Side-chain replacements in a minibinder against a DUF427 domain-containing protein

The target was a DUF427 domain-containing protein: MTSTQGHQGHTGQTGHTGHRITVEPGTEHVRVVHDGQVLAESRRPIVLRETGCPVRYYLPPEDVRTDLLTASDTRTHCPFKGDASYWSLPDAADLVWAYPDPKPEVAPIKDRFCFYETETVTG

The starting binder was: MNYEKIIEIIAVLRKILTTEKQLKILFKIMEKLLKRMKKEGAEKEDIIFLKSLMDESRKDLTAAKIREERERRRRQ

All structures and binding outcomes described here came from computational prediction, and none was measured.

1. The binder was modified through I48V and I66M together, and its predicted affinity fell far below that of the starting design. Binder I48 had rested against target P79 and F80, while I66, farther along helix 3, had lain against target A92, L95 and Y116. The variant could not be placed on the target with confidence, so there were no new contacts to interpret. Either replacement could have disturbed a hydrophobic patch, but their effects could not be separated. The starting design remained the current lead.

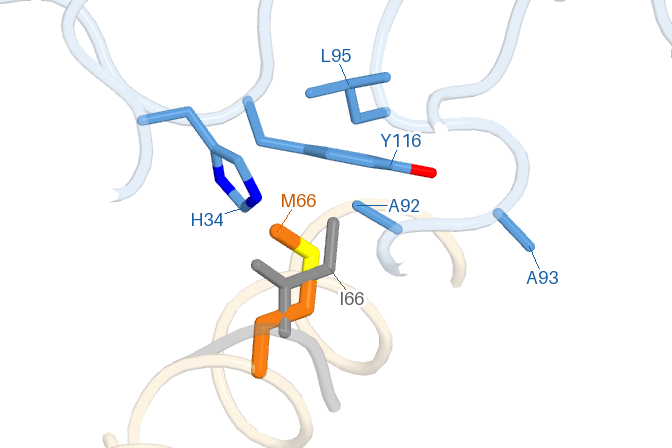
The I66M replacement, with the old side chain in gray, the new one in orange, and target residues including A92, L95 and Y116 in blue. These views use one predicted model apiece and draw its polar contacts as dashes; the text goes by what most predictions agree on, which may be fewer bonds.

2. The replacement was K59I, and the prediction was weaker binding than the current lead. Binder K59, on helix 3, had hydrogen-bonded to target Y86 and Y99 while lying against W97. Isoleucine touched target W97 and R56 but made neither hydrogen bond, and binder D55 also lost its bond to target T76. Lysine probably suited this site because it offered both a hydrocarbon stem for the tryptophan and an amino tip for the tyrosines.

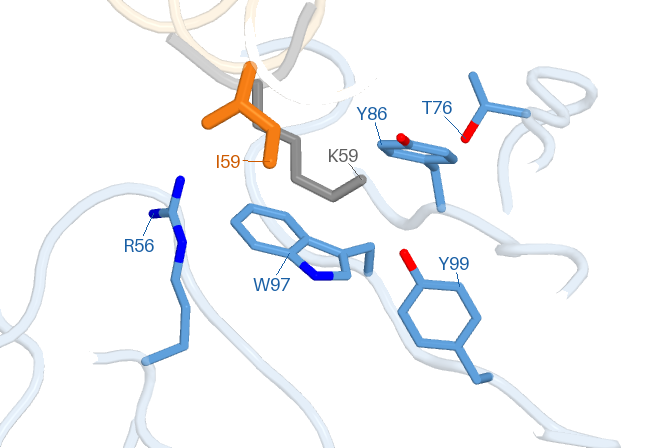
K59I is shown with target R56, T76, Y86, W97 and Y99.

3. With E56H set against the current lead, the predicted advantage went to the lead. Binder E56, also on helix 3, had formed salt bridges with target R56 and K81 and touched C53, although it sat close to the negative charge of target E50. Histidine kept the C53 contact and hydrogen-bonded to E50, but the salt bridges disappeared, as did the bond from binder K59 to target Y99. Pairing with the basic residues was apparently worth more than relieving the repulsion.

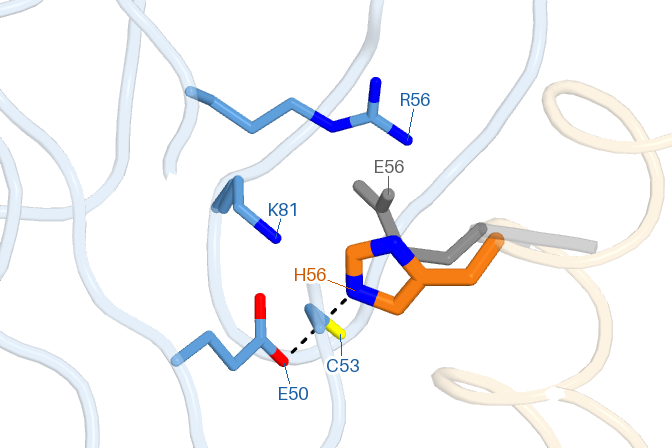
E56H is shown among target E50, C53, R56 and K81.

4. Against the target, the design carrying D55Y and K59Y was predicted to perform far worse than the current lead. Binder Y55 kept the aspartate's hydrogen bonds to target T76 and Y99. Binder Y59 lay against target R56, Y86 and W97 and hydrogen-bonded to W97, giving up the lysine's bonds to Y86 and Y99. Farther away, binder I48 lost target P79, and binder R70 lost target Y116 and E117. Losses on both sides of the replacements suggested that the added bulk had shifted helix 3, though this design could not show which tyrosine was responsible.

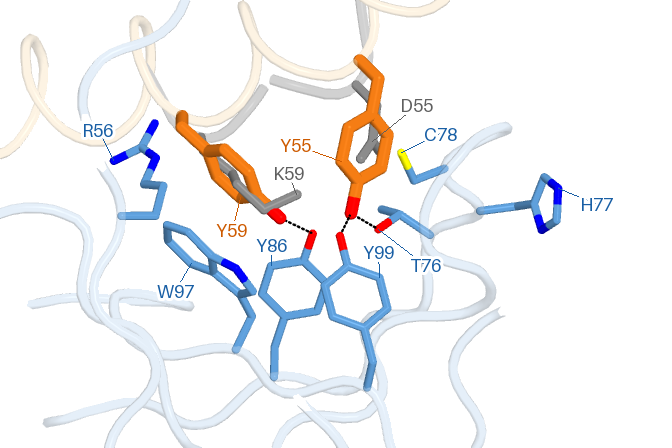
D55Y and K59Y appear with target residues including T76, Y86, W97 and Y99.

5. When the binder was changed through D55Y alone, its computed affinity dropped steeply relative to the current lead. The tyrosine still touched target H77 and C78 and hydrogen-bonded to Y99, but the aspartate's bond to target T76 became a simple contact, and binder I66 lost target L95. These modest changes did not fully explain so large a drop. A reasonable inference was that the site preferred a short, negatively charged side chain to a large neutral ring, even one able to form hydrogen bonds.

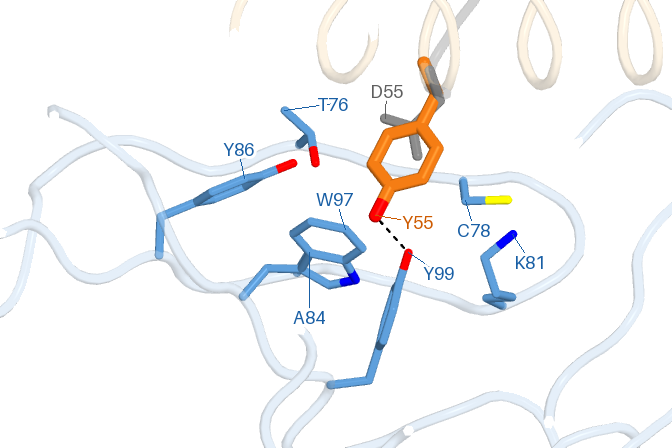
D55Y is drawn with target residues including T76, C78, K81 and Y99.

6. For K59P, the call was much weaker predicted binding than the current lead. No reliable bound arrangement emerged to compare with the lysine's contacts at target Y86, W97 and Y99. Proline has no side-chain donor for the tyrosines and lacks the backbone NH that a helix relies on, so both lost bonding and local strain were plausible causes.

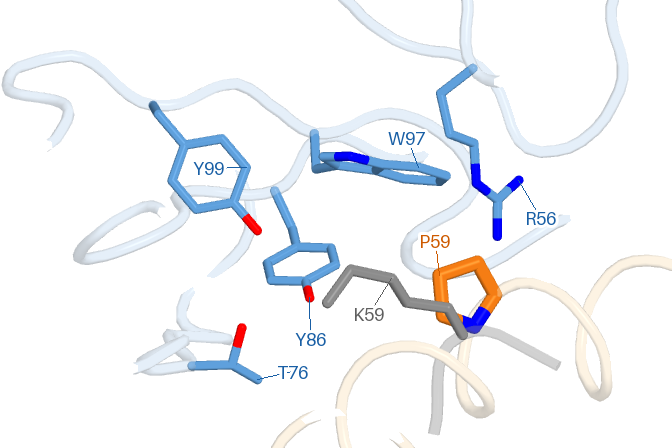
K59P is shown beside target R56, T76, Y86, W97 and Y99.

7. In S52A versus the current lead, the modelled binding advantage went to the variant. Binder S52, on helix 3, had sat against target F80, and alanine did the same, so the contacts alone did not explain the gain. Alanine favors a helix more than serine does, and it avoids holding a hydroxyl against a nonpolar ring. Either effect could have helped. S52A was carried forward in the current lead.

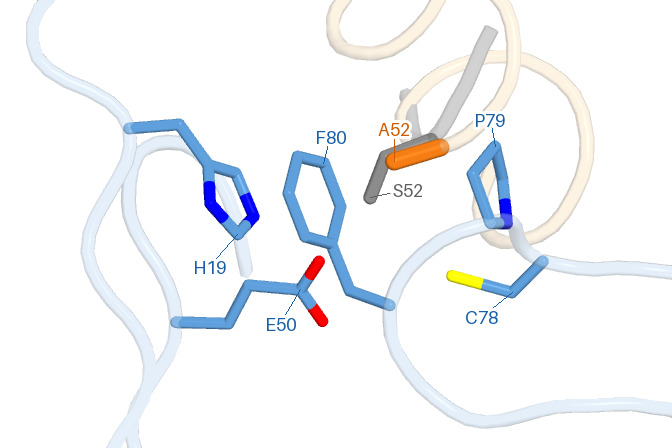
S52A appears with target F80 and nearby H19, E50, C78 and P79.

8. The K59I design, now built with A52 in place, was predicted to perform far worse than the current lead. Isoleucine again touched target R56 and W97 and gave up the hydrogen bonds to Y86 and Y99. This time binder D55 also came away from target H77 and C78, and binder I66 from target L95. The lysine therefore seemed to help seat the surrounding helix as well as making its own bonds.

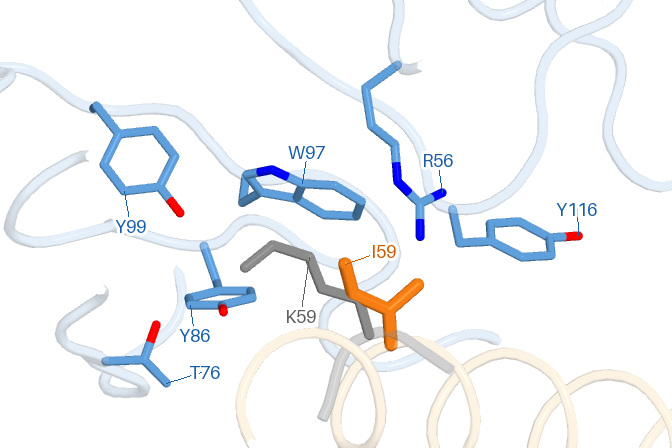
K59I is drawn with target residues including R56, Y86, W97, Y99 and Y116.

9. The binder was altered through I48L, and its predicted affinity rose above that of the current lead. Leucine met the same target residues as isoleucine, P79 and F80, and a distant salt bridge appeared between binder R70 and target D35. Leucine branches farther from the backbone, which may have suited both the helix and the shape of this hydrophobic loop patch. The current lead now carried S52A and I48L.

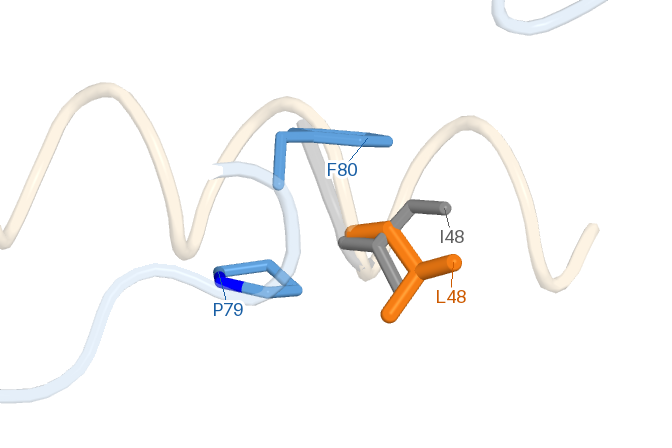
I48L is shown next to target P79 and F80.

10. The replacement was D46P, and predicted binding was about unchanged from the current lead. Binder D46, early in helix 3, had only grazed target T17, and proline made no lasting contact. Elsewhere, binder D60 gained a salt bridge with target R56, while binder R70 lost its bridge to target D35. There was probably little to lose at this position, and proline is generally easier to accommodate near the start of a helix. The replacement was not kept.

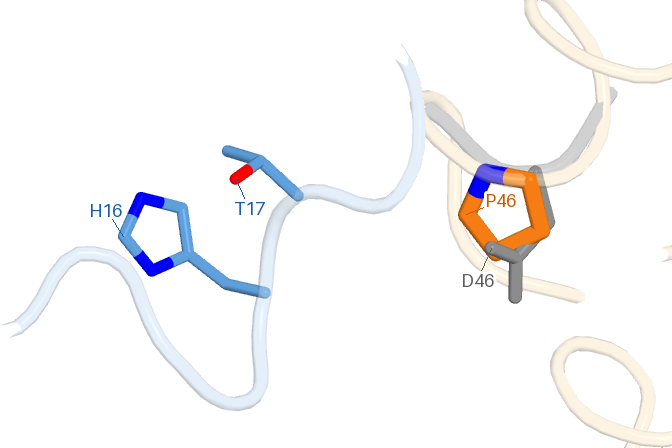
D46P appears with target H16 and T17.

11. When K59P was compared with the current lead, now containing L48 and A52, the prediction favored the lead by a wide margin. Proline touched target W97 but could not reproduce the lysine's bonds to Y86 and Y99. Binder D55 lost its contact with target H77 and its bond to Y99, and binder R73 lost its salt bridge with target D91. A new contact between binder T62 and target L95 did not compensate. The pattern was consistent with a disturbance that spread along helix 3.

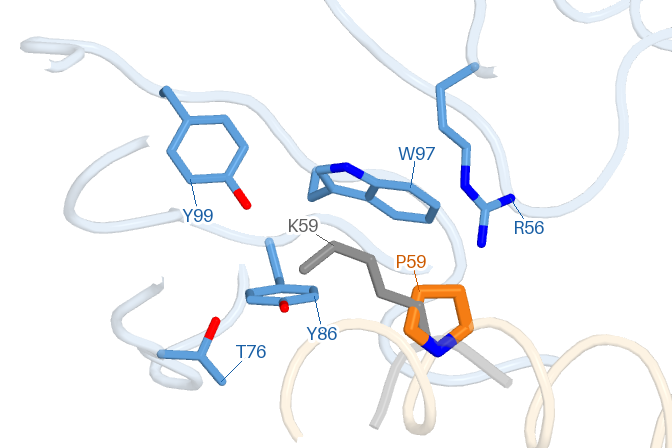
K59P is drawn among target R56, T76, Y86, W97 and Y99.

12. Against the target, the E45P design was expected to perform on par with the current lead. Binder E45 had leaned on target H16, and proline preserved that contact, although the bridge from binder R70 to target D35 was lost. The contact apparently did not require a negative charge, and the early part of helix 3 again tolerated proline. The lead stayed as it was.

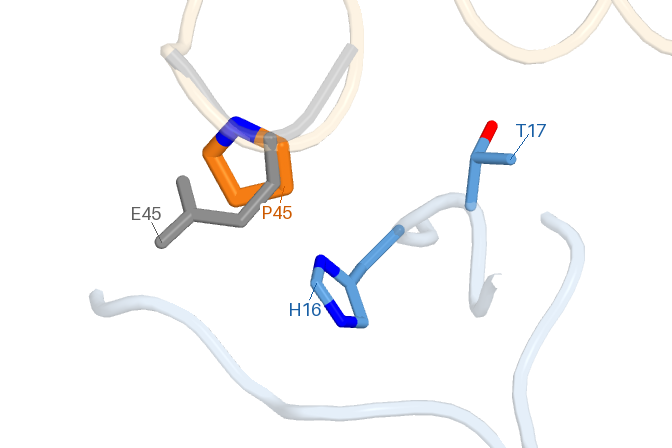
E45P is shown with target H16 and T17, with the old binder overlaid on the new pose.

13. With the binder modified through L53Y, its computed affinity fell below that of the current lead. Binder L53, on helix 3, had fitted against target G52, whereas tyrosine only brushed target H19, T51 and G52. Binder F49 also exchanged its contact with target T51 for one with F80. A glycine lets a nonpolar side chain approach the backbone closely, and the longer, hydroxyl-tipped tyrosine may have been unable to settle there.

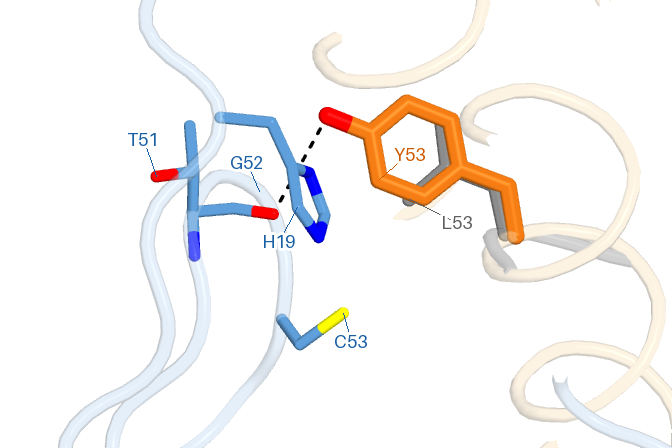
L53Y appears beside target H19, T51, G52 and C53.

14. For R73N, the predicted binding was essentially the same as for the current lead. Binder R73, near the end of helix 3, had formed salt bridges with target D35 and D91, and the shorter, neutral asparagine had no persistent partner. Meanwhile, binder D60 paired with target R56, and binder R70 gained a packing contact with target D35. Those gains may have offset the loss, or bridges at the edge of the interface may have been worth little. R73 was retained.

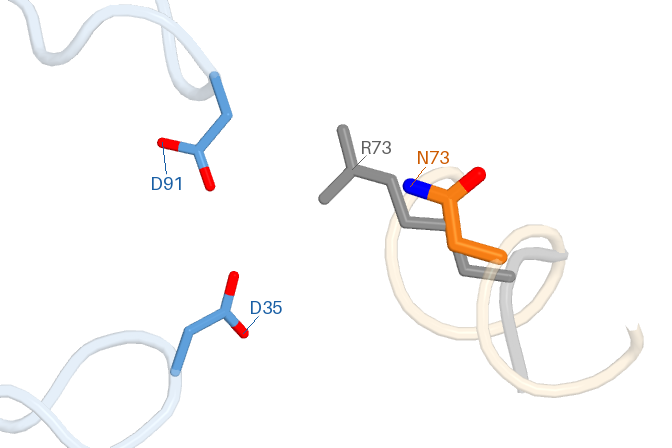
R73N is shown with target D35 and D91.

15. In the comparison of L48I plus D55Y with the current lead, the lead held a large predicted advantage. Binder I48 still touched target P79 and F80. Binder Y55 spread across target T76, H77, C78 and P79 without the aspartate's hydrogen bonds to T76 and Y99. Binder R58 lost target T76, binder K59 lost its bond to target Y86, and binder R70 lost its bridge to target D35. Designs 5 and 9 suggested that both replacements were unfavorable, with D55Y probably the more costly.

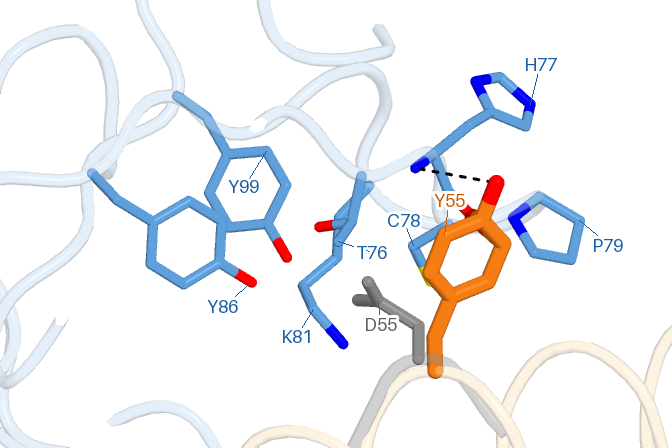
D55Y is drawn with target residues including T76, H77, C78, P79 and Y99.

16. The design combining L53F and R58Y was predicted to perform better than the current lead. Binder F53 kept the leucine's contact with target G52 and extended it to C53, suggesting that a ring could fit here if it lacked the tyrosine hydroxyl. Binder R58, in the middle of helix 3, had touched only target T76, while Y58 lay against target T74, T76, Y86 and D94 and hydrogen-bonded to D94. Binder D60 gained a bridge to target R56, and binder R70 lost its bridge to target D35. Both rings broadened the interface, so neither could be given the credit alone. Both entered the current lead.

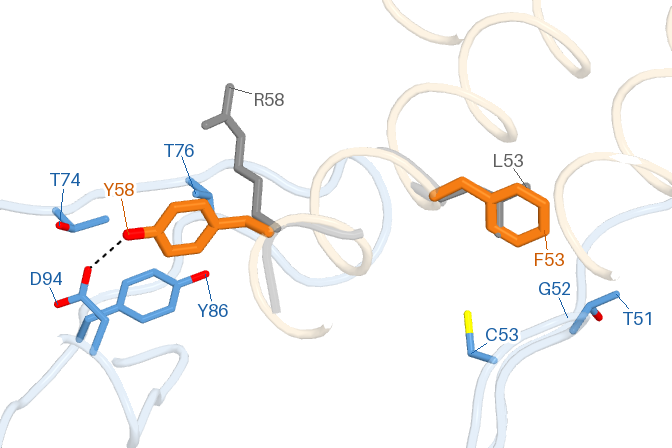
L53F and R58Y appear with target residues including G52, C53, T74, T76, Y86 and D94.

17. The binder was changed through K59Y and R70Y, and its predicted affinity sank well below that of the current lead. Binder Y59 contacted target R56, Y86 and W97 and hydrogen-bonded to W97 and Y99, but lacked the lysine's charge and its bond to Y86. Late in helix 3, binder R70 had bonded to target Y116 and paired with E117, whereas Y70 merely skimmed target D35. Binder R67 also lost its bridge to target E117. The large loss could have arisen at either position or at both.

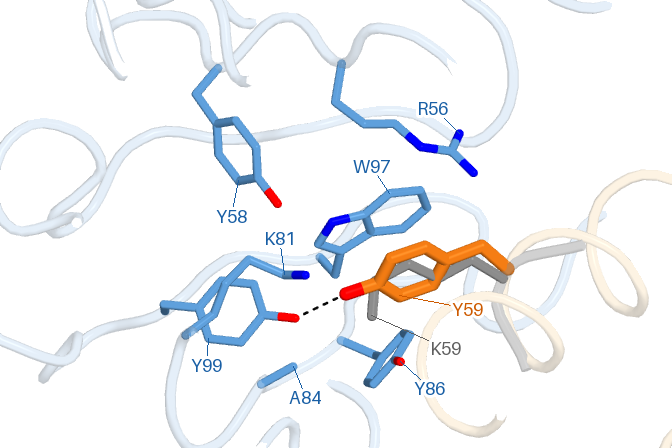
K59Y is shown with target residues including R56, K81, Y86, W97 and Y99.

18. The replacement was R67Y, and the prediction was binding about level with the current lead. Binder R67, on helix 3, traded its salt bridge with target E117 for tyrosine contacts with target Y116 and E117. Binder E45 lost target H16, and binder D60 lost its bridge to target R56. The added surface contact may have roughly balanced these losses, and the replacement was not kept.

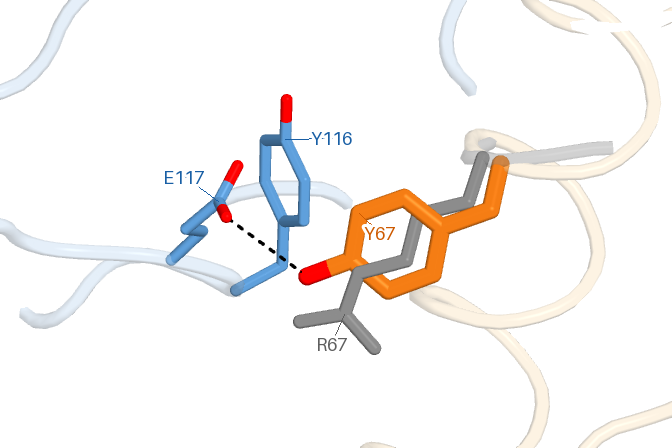
R67Y appears beside target Y116 and E117.

The best overall was design 16, which carried I48L, S52A, L53F and R58Y. It had a confidently modelled interface and was predicted to bind far better than the starting design. Its sequence was: MNYEKIIEIIAVLRKILTTEKQLKILFKIMEKLLKRMKKEGAEKEDILFLKAFMDESYKDLTAAKIREERERRRRQ

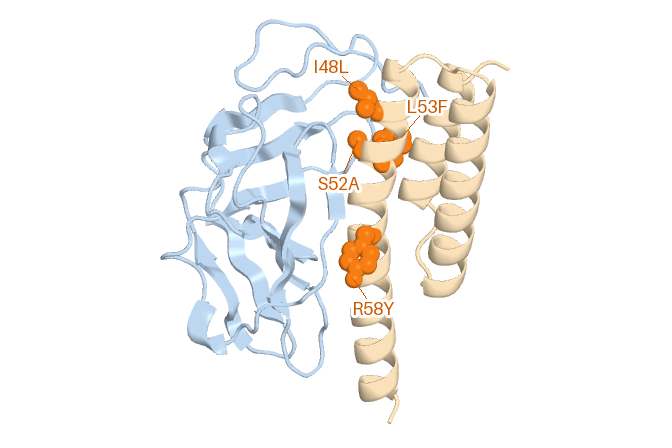
The whole final complex is shown with the target in pale blue, the binder in pale orange, and the side chains that differ from the start as orange spheres.

For this target, the predictions favored an unbroken helix 3 with charged residues at its center. Binder D55 bonded to target T76 and Y99, binder E56 paired with target R56 and K81, and binder K59 reached along target W97 to Y86 and Y99. Every design that replaced any of these was predicted to bind worse. Tyrosine at 55, histidine at 56, and isoleucine or proline at 59 were each unfavorable alone, while tyrosine at 59 appeared only in unfavorable pairs.

Around that center, the predictions favored well-fitted nonpolar and aromatic side chains: leucine at binder position 48 against target P79 and F80, alanine at 52 against target F80, and, as a pair, phenylalanine at 53 against target G52 and C53 with tyrosine at 58 reaching target D94. Tyrosine at 53 was one to avoid. Binder I66 and R70 were replaced only alongside other residues, with poor predicted results, so keeping them was the cautious choice. Binder positions 45, 46, 67 and 73 were more forgiving, each accepting the replacement tried there without a clear predicted gain or loss.